Researcher: What surface of the target does the binder cover?

Modeller: The target is an ABM domain-containing protein from Chloroflexota. The binder, an antibody Fv, covers a proline-bearing loop with exposed backbone and a neighbouring, largely helical stretch that offers acidic side chains and a leucine. All structures and outcomes here are computed predictions, with no binding measured.

Researcher: The target sequence is: MFYAINGIKLKPGVREEFVRLLEANARGASNEPGCISFNVIQDNSNPDVLWFIEAYEQEKDFEDHQQTLHFKEWHPHFNRMIEEFIPNADVMGYPIYPPASGWSENT

The starting binder is: VH: EVQLVESGGGLIQPGGSLRLSCAASGLTLSSSVMSWVRQAPGKGLEWVSVLLRNGNTHYAGSVKGRFTISRDNSKNTLYLQMNSLRAEDTAVYYCARLASFWSFLVWGQGTTVTVSS VL: DIQMTQSPSSLSASVGDRVTITCRASQSIYKYLNWYQQKPGKAPKLLIYAASKLESGVPSRFSGSGSGTDFTLTISSLQPEDFATYYCQQGYDTKGLTFGPGTKVDIK

Backbone model:
Amino acid sequence: MFYAINGIKLKPGVREEFVRLLEANARGASNEPGCISFNVIQDNSNPDVLWFIEAYEQEKDFEDHQQTLHFKEWHPHFNRMIEEFIPNADVMGYPIYPPASGWSENT
Amino acid sequence: EVQLVESGGGLIQPGGSLRLSCAASGLTLSSSVMSWVRQAPGKGLEWVSVLLRNGNTHYAGSVKGRFTISRDNSKNTLYLQMNSLRAEDTAVYYCARLASFWSFLVWGQGTTVTVSS
Amino acid sequence: DIQMTQSPSSLSASVGDRVTITCRASQSIYKYLNWYQQKPGKAPKLLIYAASKLESGVPSRFSGSGSGTDFTLTISSLQPEDFATYYCQQGYDTKGLTFGPGTKVDIK
Repeated sequence: MFYAINGIKLKPGVREEFVRLLEANARGASNEPGCISFNVIQDNSNPDVLWFIEAYEQEKDFEDHQQTLHFKEWHPHFNRMIEEFIPNADVMGYPIYPPASGWSENT
Repeated sequence: EVQLVESGGGLIQPGGSLRLSCAASGLTLSSSVMSWVRQAPGKGLEWVSVLLRNGNTHYAGSVKGRFTISRDNSKNTLYLQMNSLRAEDTAVYYCARLASFWSFLVWGQGTTVTVSS
Repeated sequence: DIQMTQSPSSLSASVGDRVTITCRASQSIYKYLNWYQQKPGKAPKLLIYAASKLESGVPSRFSGSGSGTDFTLTISSLQPEDFATYYCQQGYDTKGLTFGPGTKVDIK
């Protein structure tokens, strides 16, 4: 299981539009056989900061996600609405705890 | 090593019922998109059904209403319940795990179902 | 359902030949086209996904191309172990996945 975690800051005034457009990409990603989960959370301290928490079976599934039709239809909108990526906060890696079998057990 | 092992095939009369099993090792079924694919003797591949991670299912028109895909996460086993069997359901049945671009990446070796009088 | 056709239905070729198999979809499937090899008595094996991406462990003599409705599988230099039936499959309509009818490749 491979995790990708990144944060973004939205441009002022676009949050409602961004979330609406995000739902289509998130549904597409969640239906990818290689995508285990696709979660977006709003930062409690800044509502214009969103955190993407994505899980894939393998790193190649994350790379393949970026080649899908729903990602390519989404990505230009993502680019025009983000102000910046949260610096030094991108993480890619593998789960240590709980053991890998426990990460999807409750869904 | 990832393996899928089908079982439960056999000879059955038309109108009968049969349940196929697919035991998985090296992967967790609850986090996988799983499918059944069949192949009649001397014929091509025919998709039968898919089970998504969220529990949603889809079926080929030829089996809808007669076949049910399901899983038991505690046994890491996929099932295909086949009811109201017909001669045209005679095939080798494969279970498979789907991957990127809805490709069928991991296949079992198949179990044979023969529906005849 | 999206109908898939393949051409030719069968062919005979010699070791070392370049072999080309085509697949056509009844509507655009973009790049959601996958190719499989199946030998008698065996399960299918994924060769190529997303029209042109070579699956891990598949020999580089296999390649795929195309997008939209027209796709091609090419074997650049046929080997004795390449005797098989080859199937294309669309992954675009995820509620009705479909395979092509297959192309049988025999050694001459």

Binder residues carry HC or LC for heavy or light chain, and unprefixed residues are the target's. Numbering is sequential along each chain, not by an antibody scheme. What does the first step, LC Tyr49 to Gln, do?

Modeller: This framework tyrosine rests against Asp64 and hydrogen-bonds to it. The variant comes out behind in the prediction, with no reliable pose. Glutamine can form hydrogen bonds too, but probably lacks the ring's reach and packing surface. The parent sequence, meaning the best design so far, stays as it is.

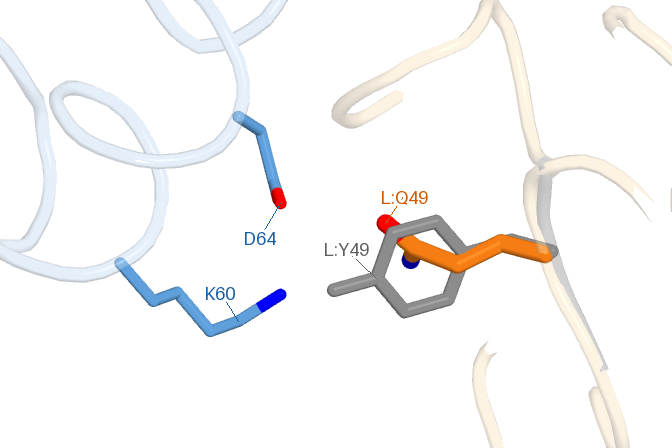
LC Tyr49 to Gln is shown with the old side chain gray, the new one orange, and target Lys60 and Asp64 blue. These views use one predicted model apiece and draw its polar contacts as dashes; the description keeps to bonds found in a majority of the models.

Researcher: What about LC Tyr32 to Lys?

Modeller: This CDR-L1 tyrosine lies against Leu69 and hydrogen-bonds to its backbone. Lysine falls behind in the prediction, and the binder's placement is uncertain. A flexible, charged chain is probably a poor partner for leucine.

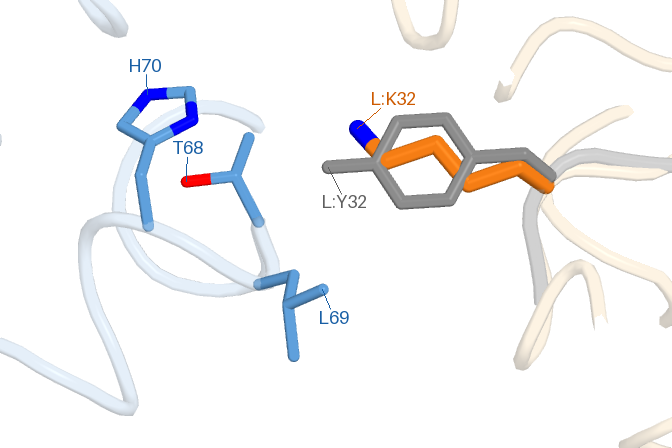
LC Tyr32 to Lys is shown beside Thr68, Leu69 and His70.

Researcher: And LC Tyr32 to Leu?

Modeller: The same ring on Leu69 is replaced, and this variant also comes out behind. No dependable pose emerges. Leucine is hydrophobic, so the missing ingredient may be the flat ring or its hydroxyl.

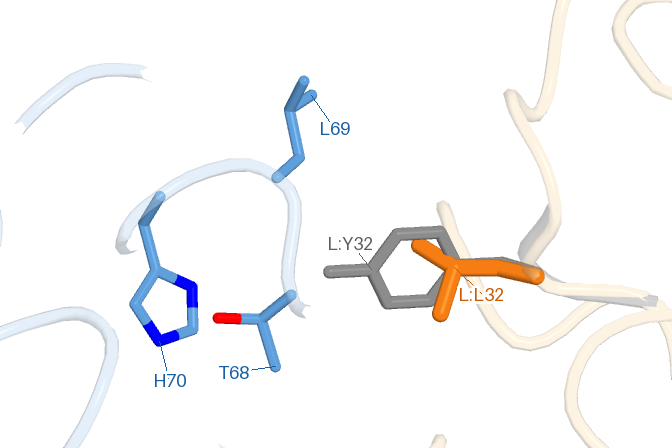
LC Tyr32 to Leu appears with Thr68, Leu69 and His70.

Researcher: How does HC Arg53 to Glu fare?

Modeller: From CDR-H2, the arginine hydrogen-bonds to the backbone of Glu32, Pro33 and Cys35 and leans on Ile36. The prediction puts glutamate behind, without a settled pose. It cannot donate hydrogen bonds to backbone carbonyls, which likely costs the hold on this loop.

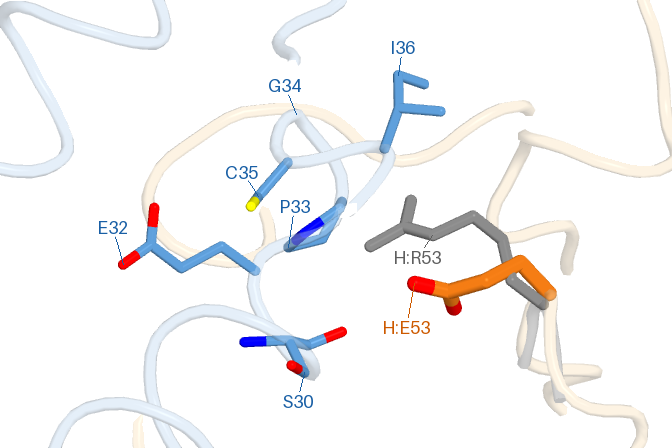
HC Arg53 to Glu is drawn against the target segment from Glu32 to Ile36.

Researcher: What happens with LC Tyr32 to Val?

Modeller: The tyrosine supplies both packing and a backbone hydrogen bond at Leu69. Valine comes out behind, and its complex is uncertain. It is probably too short to fill the ring's place, and has no hydroxyl.

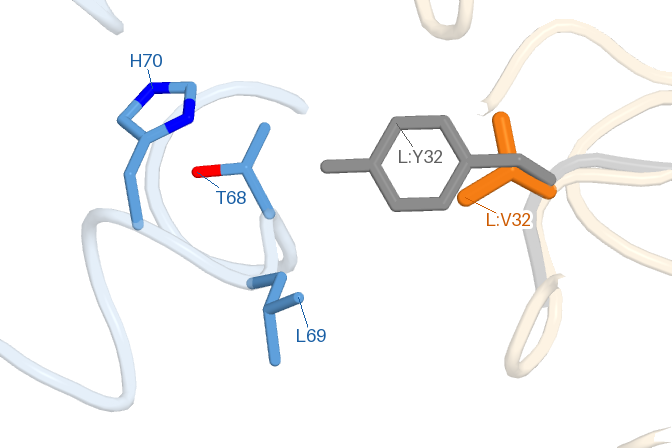
LC Tyr32 to Val is shown near Thr68, Leu69 and His70.

Researcher: And HC Ser31 to Asp together with HC Ser100 to Arg?

Modeller: HC Ser31 in CDR-H1 touches Ile36, while HC Ser100 in CDR-H3 hydrogen-bonds to Asp61 and Asp64. The pair lands behind in the prediction, with no trustworthy pose. Arginine may be too bulky despite its complementary charge, or aspartate may be unwelcome near an acidic surface. This step cannot separate them.

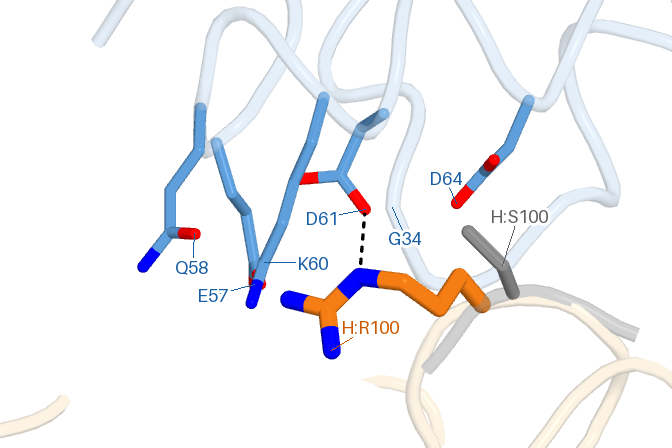
HC Ser100 to Arg appears with target residues including Glu57, Asp61 and Asp64.

Researcher: What does HC Leu98 to Pro do?

Modeller: This CDR-H3 leucine sits against Pro33. Proline comes out ahead in the prediction and enters the parent sequence. It keeps that contact, while HC Arg53 gains a salt bridge to Glu57 and HC Trp102 a hydrogen bond to the Asn31 backbone. Proline's restricted backbone may hold CDR-H3 in a shape that suits the target.

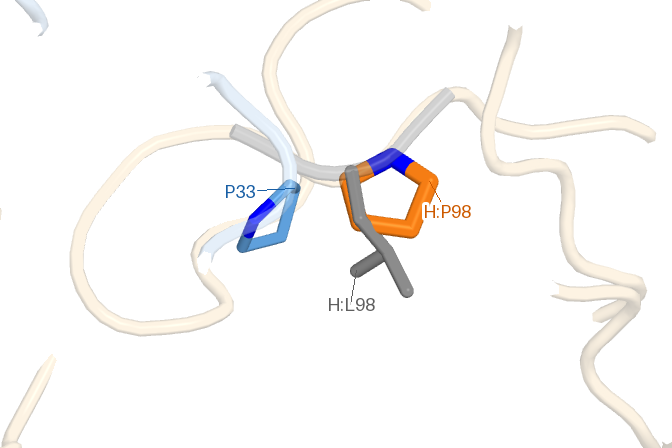
HC Leu98 to Pro is shown against Pro33.

Researcher: What about HC Arg53 to Glu in this background?

Modeller: The arginine now bridges to Glu57, besides touching Ile36 and bonding to the backbone of Pro33 and Cys35. Glutamate comes out far behind, with no credible pose. It probably forfeits those bonds and repels Glu57 as well.

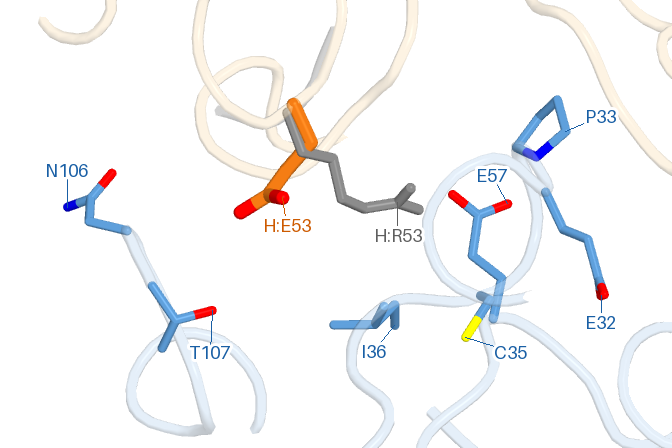
HC Arg53 to Glu is drawn with target residues including Pro33, Cys35, Ile36 and Glu57.

Researcher: And LC Tyr30 to Met?

Modeller: This CDR-L1 ring also presses on Leu69. The prediction leaves methionine far behind and cannot place the binder reliably. A flexible chain may be unable to replace a broad, rigid face against the leucine.

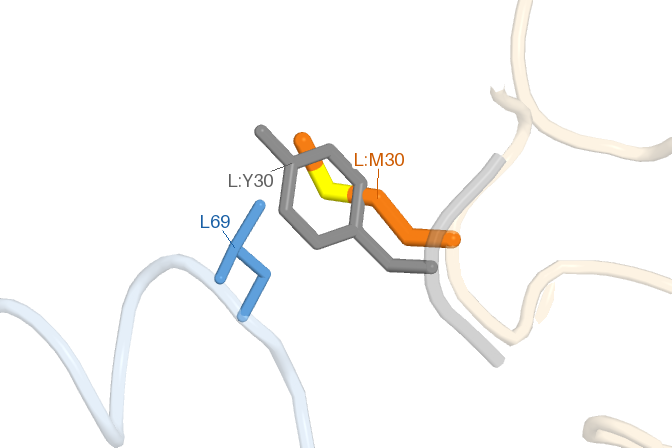
LC Tyr30 to Met is shown beside Leu69.

Researcher: How do HC Leu29 to Ser and LC Gly96 to Asn fare together?

Modeller: Neither old residue, in CDR-H1 and CDR-L3 respectively, touches the target consistently. The pair comes out ahead, and both join the parent sequence. HC Ser29 meets Glu105 and hydrogen-bonds to it, while LC Asn96 makes no lasting contact. A hydroxyl suits a carboxylate, but neither change can take the credit alone.

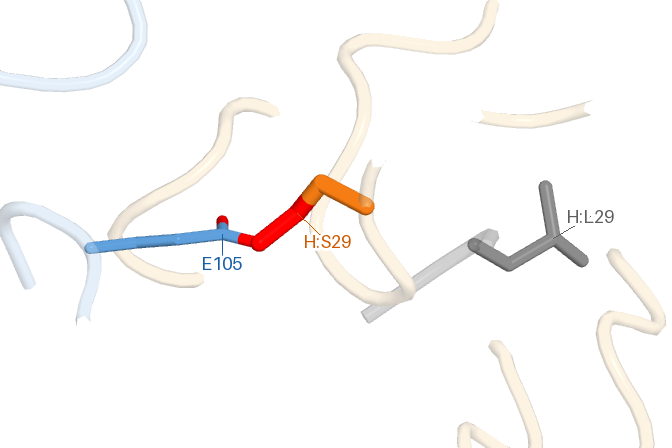
HC Leu29 to Ser appears with Glu105.

Researcher: What happens with HC Leu52 to Lys?

Modeller: This CDR-H2 leucine has no regular partner on the target. Lysine moves ahead in the prediction and is carried forward. It hydrogen-bonds to Asn31, while HC Trp102 settles against Asn31 and HC Arg53 against Glu105. Its long, amine-tipped chain likely reaches a polar partner that leucine cannot use.

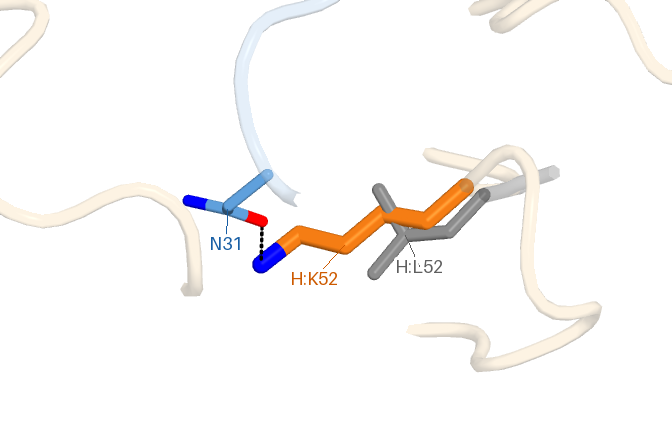
HC Leu52 to Lys is shown near Asn31.

Researcher: And LC Thr94 to Leu?

Modeller: In the parent sequence, this CDR-L3 threonine hydrogen-bonds to Asn31. Leucine comes out behind. It still touches Asn31 but cannot make the bond, and HC Trp102 loses its packing there, as HC Ser29 does its bond to Glu105. Asn31 seems to prefer a polar partner here.

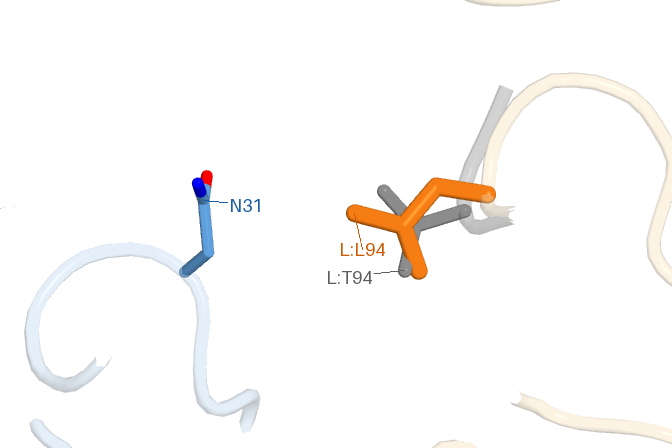
LC Thr94 to Leu is drawn beside Asn31.

Researcher: What does LC Tyr49 to Arg do?

Modeller: The tyrosine now lies against Lys60 and Asp64, hydrogen-bonding to the latter. Arginine trails the parent sequence in the prediction. It forms a salt bridge with Asp64 but brings positive charge close to Lys60, and Glu105 loses its bond to HC Ser29 and its packing with HC Arg53. A neutral ring probably suits this mixed-charge patch better.

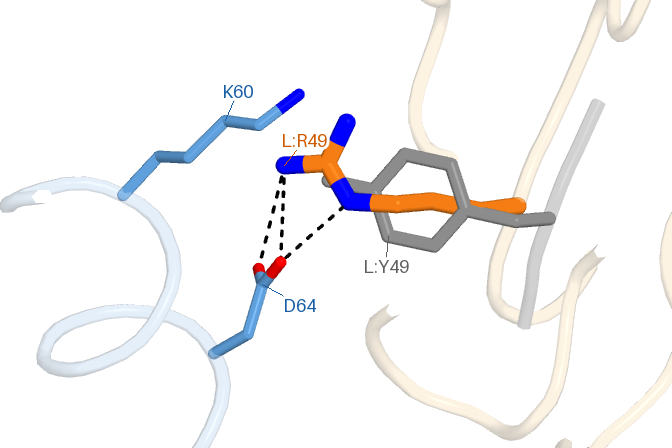
LC Tyr49 to Arg appears with Lys60 and Asp64.

Researcher: What about HC Pro98 back to Leu?

Modeller: The proline rests on Pro33. Reverting comes out behind. Leucine keeps that contact, and HC Thr28 and HC Ser32 gain hydrogen bonds to Glu57. However, HC Lys52 and HC Trp102 lose theirs to Asn31, and HC Arg53 leaves Glu105. This supports the idea that proline acts by positioning other residues.

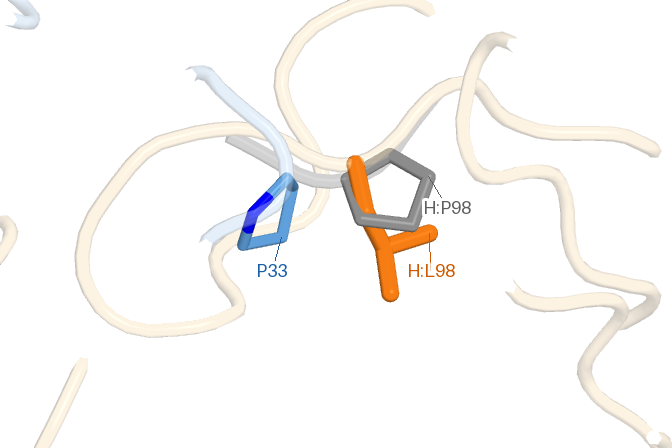
HC Pro98 to Leu is shown against Pro33.

Researcher: And LC Asn96 to Leu?

Modeller: The asparagine has no persistent target contact. The two designs come out about level, so asparagine stays. Leucine finds no partner either, suggesting a tolerant position. The bond from HC Ser29 to Glu105 disappears, so that bond may contribute little.

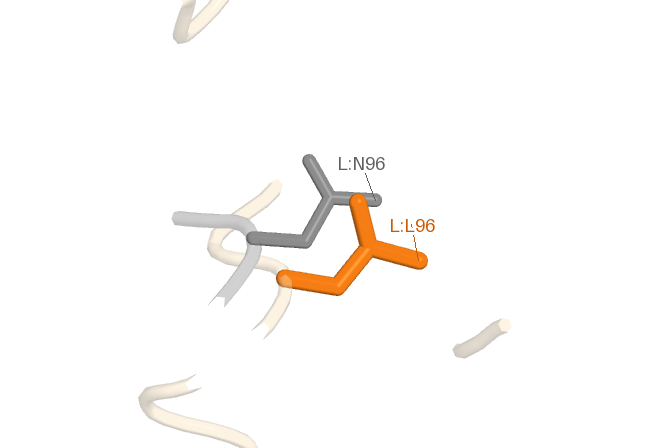
LC Asn96 to Leu is shown with no target residue near enough to draw.

Researcher: How do HC Ser32 to Lys and LC Tyr32 to Arg fare together?

Modeller: The CDR-H1 serine only grazes Glu57, whereas the tyrosine lies on Leu69 and bonds to its backbone. The prediction puts the pair far behind, with the pose unresolved. Losing the tyrosine is a plausible cause given the earlier steps, but the lysine may contribute.

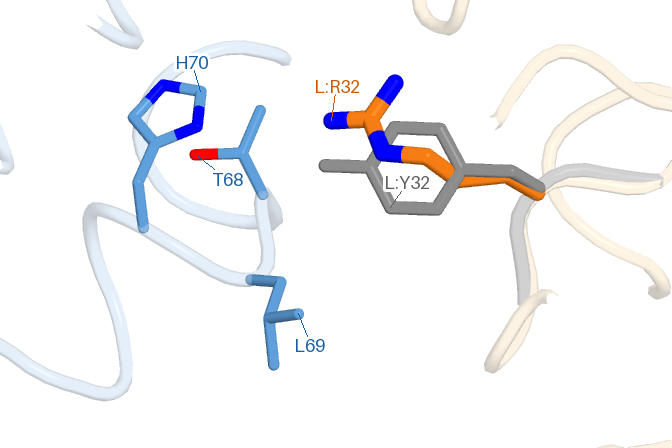
LC Tyr32 to Arg is drawn with Thr68, Leu69 and His70.

Researcher: What happens with HC Ser100 to Thr?

Modeller: The serine nestles against Asp64 and hydrogen-bonds to it. Threonine comes out behind. It keeps the bond and also touches Asp61, but LC Tyr49 loses both its bond and its packing with Asp64. The extra methyl group may crowd a site the two chains share.

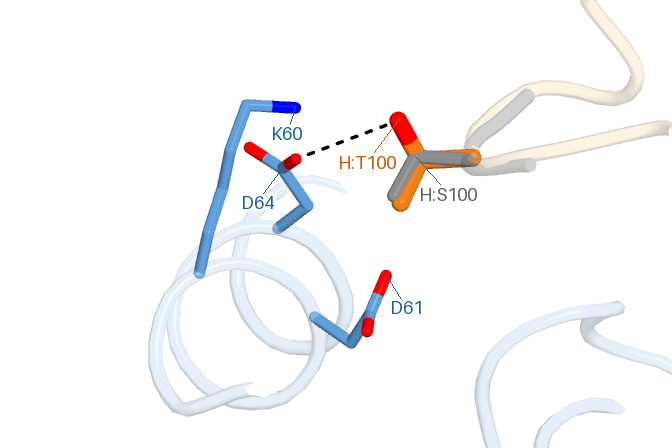
HC Ser100 to Thr appears with Lys60, Asp61 and Asp64.

Researcher: And HC Arg53 to Lys with LC Tyr32 to His?

Modeller: The arginine engages the backbone of Pro33 and Cys35, plus Ile36, Glu57 and Glu105, and the tyrosine engages Leu69. This pair falls far behind in the prediction. Lysine bonds to the backbone of Glu32 and Cys35 but lacks the salt bridge and packing, while histidine hardly reaches Leu69. Keeping charge and aromaticity seems insufficient, though each change's share is unknown.

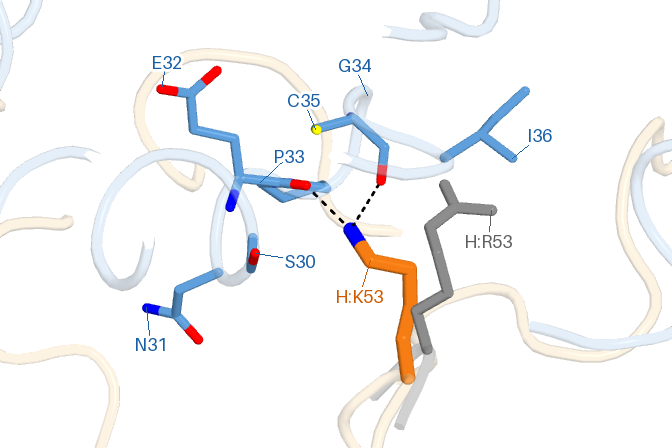
HC Arg53 to Lys is shown along the target segment from Ser30 to Ile36.

Researcher: Which design is best overall?

Modeller: The one carrying HC Leu29 to Ser, HC Leu52 to Lys, HC Leu98 to Pro and LC Gly96 to Asn. It comes out far ahead of the start, with a confidently predicted interface.

Its sequence is: VH: EVQLVESGGGLIQPGGSLRLSCAASGLTSSSSVMSWVRQAPGKGLEWVSVLKRNGNTHYAGSVKGRFTISRDNSKNTLYLQMNSLRAEDTAVYYCARPASFWSFLVWGQGTTVTVSS VL: DIQMTQSPSSLSASVGDRVTITCRASQSIYKYLNWYQQKPGKAPKLLIYAASKLESGVPSRFSGSGSGTDFTLTISSLQPEDFATYYCQQGYDTKNLTFGPGTKVDIK

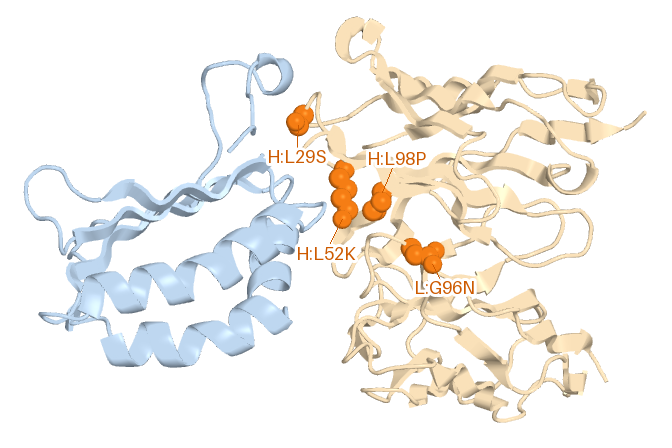
The whole complex is shown with the target pale blue, the binder pale orange, and side chains that differ from the start as orange spheres.

Researcher: What does this target want from a binder?

Modeller: Around Pro33, the predictions favor arginine at HC 53, which serves both the loop backbone and Glu57, and proline at HC 98, probably for loop shape. At Asn31 they favor hydrogen-bonding partners, HC Lys52 and LC Thr94. Leu69 is best met by the rings of LC Tyr30 and LC Tyr32, and Asp64 by LC Tyr49 alongside the small HC Ser100. HC Ser29 and LC Asn96 are supported only as a pair.

Other modelled contacts come from positions that no step changes: HC Val33 and HC Trp102 on Pro33, HC Arg97 bridging to Glu57, and HC Phe101 and LC Lys53 on Gln67.

The predictions disfavor replacing the interface tyrosines, putting an acid at HC 53, enlarging HC 100, or trading the hydroxyl at LC 94 for leucine. They also caution against aiming a positive charge at Asp64 without allowing for Lys60 nearby.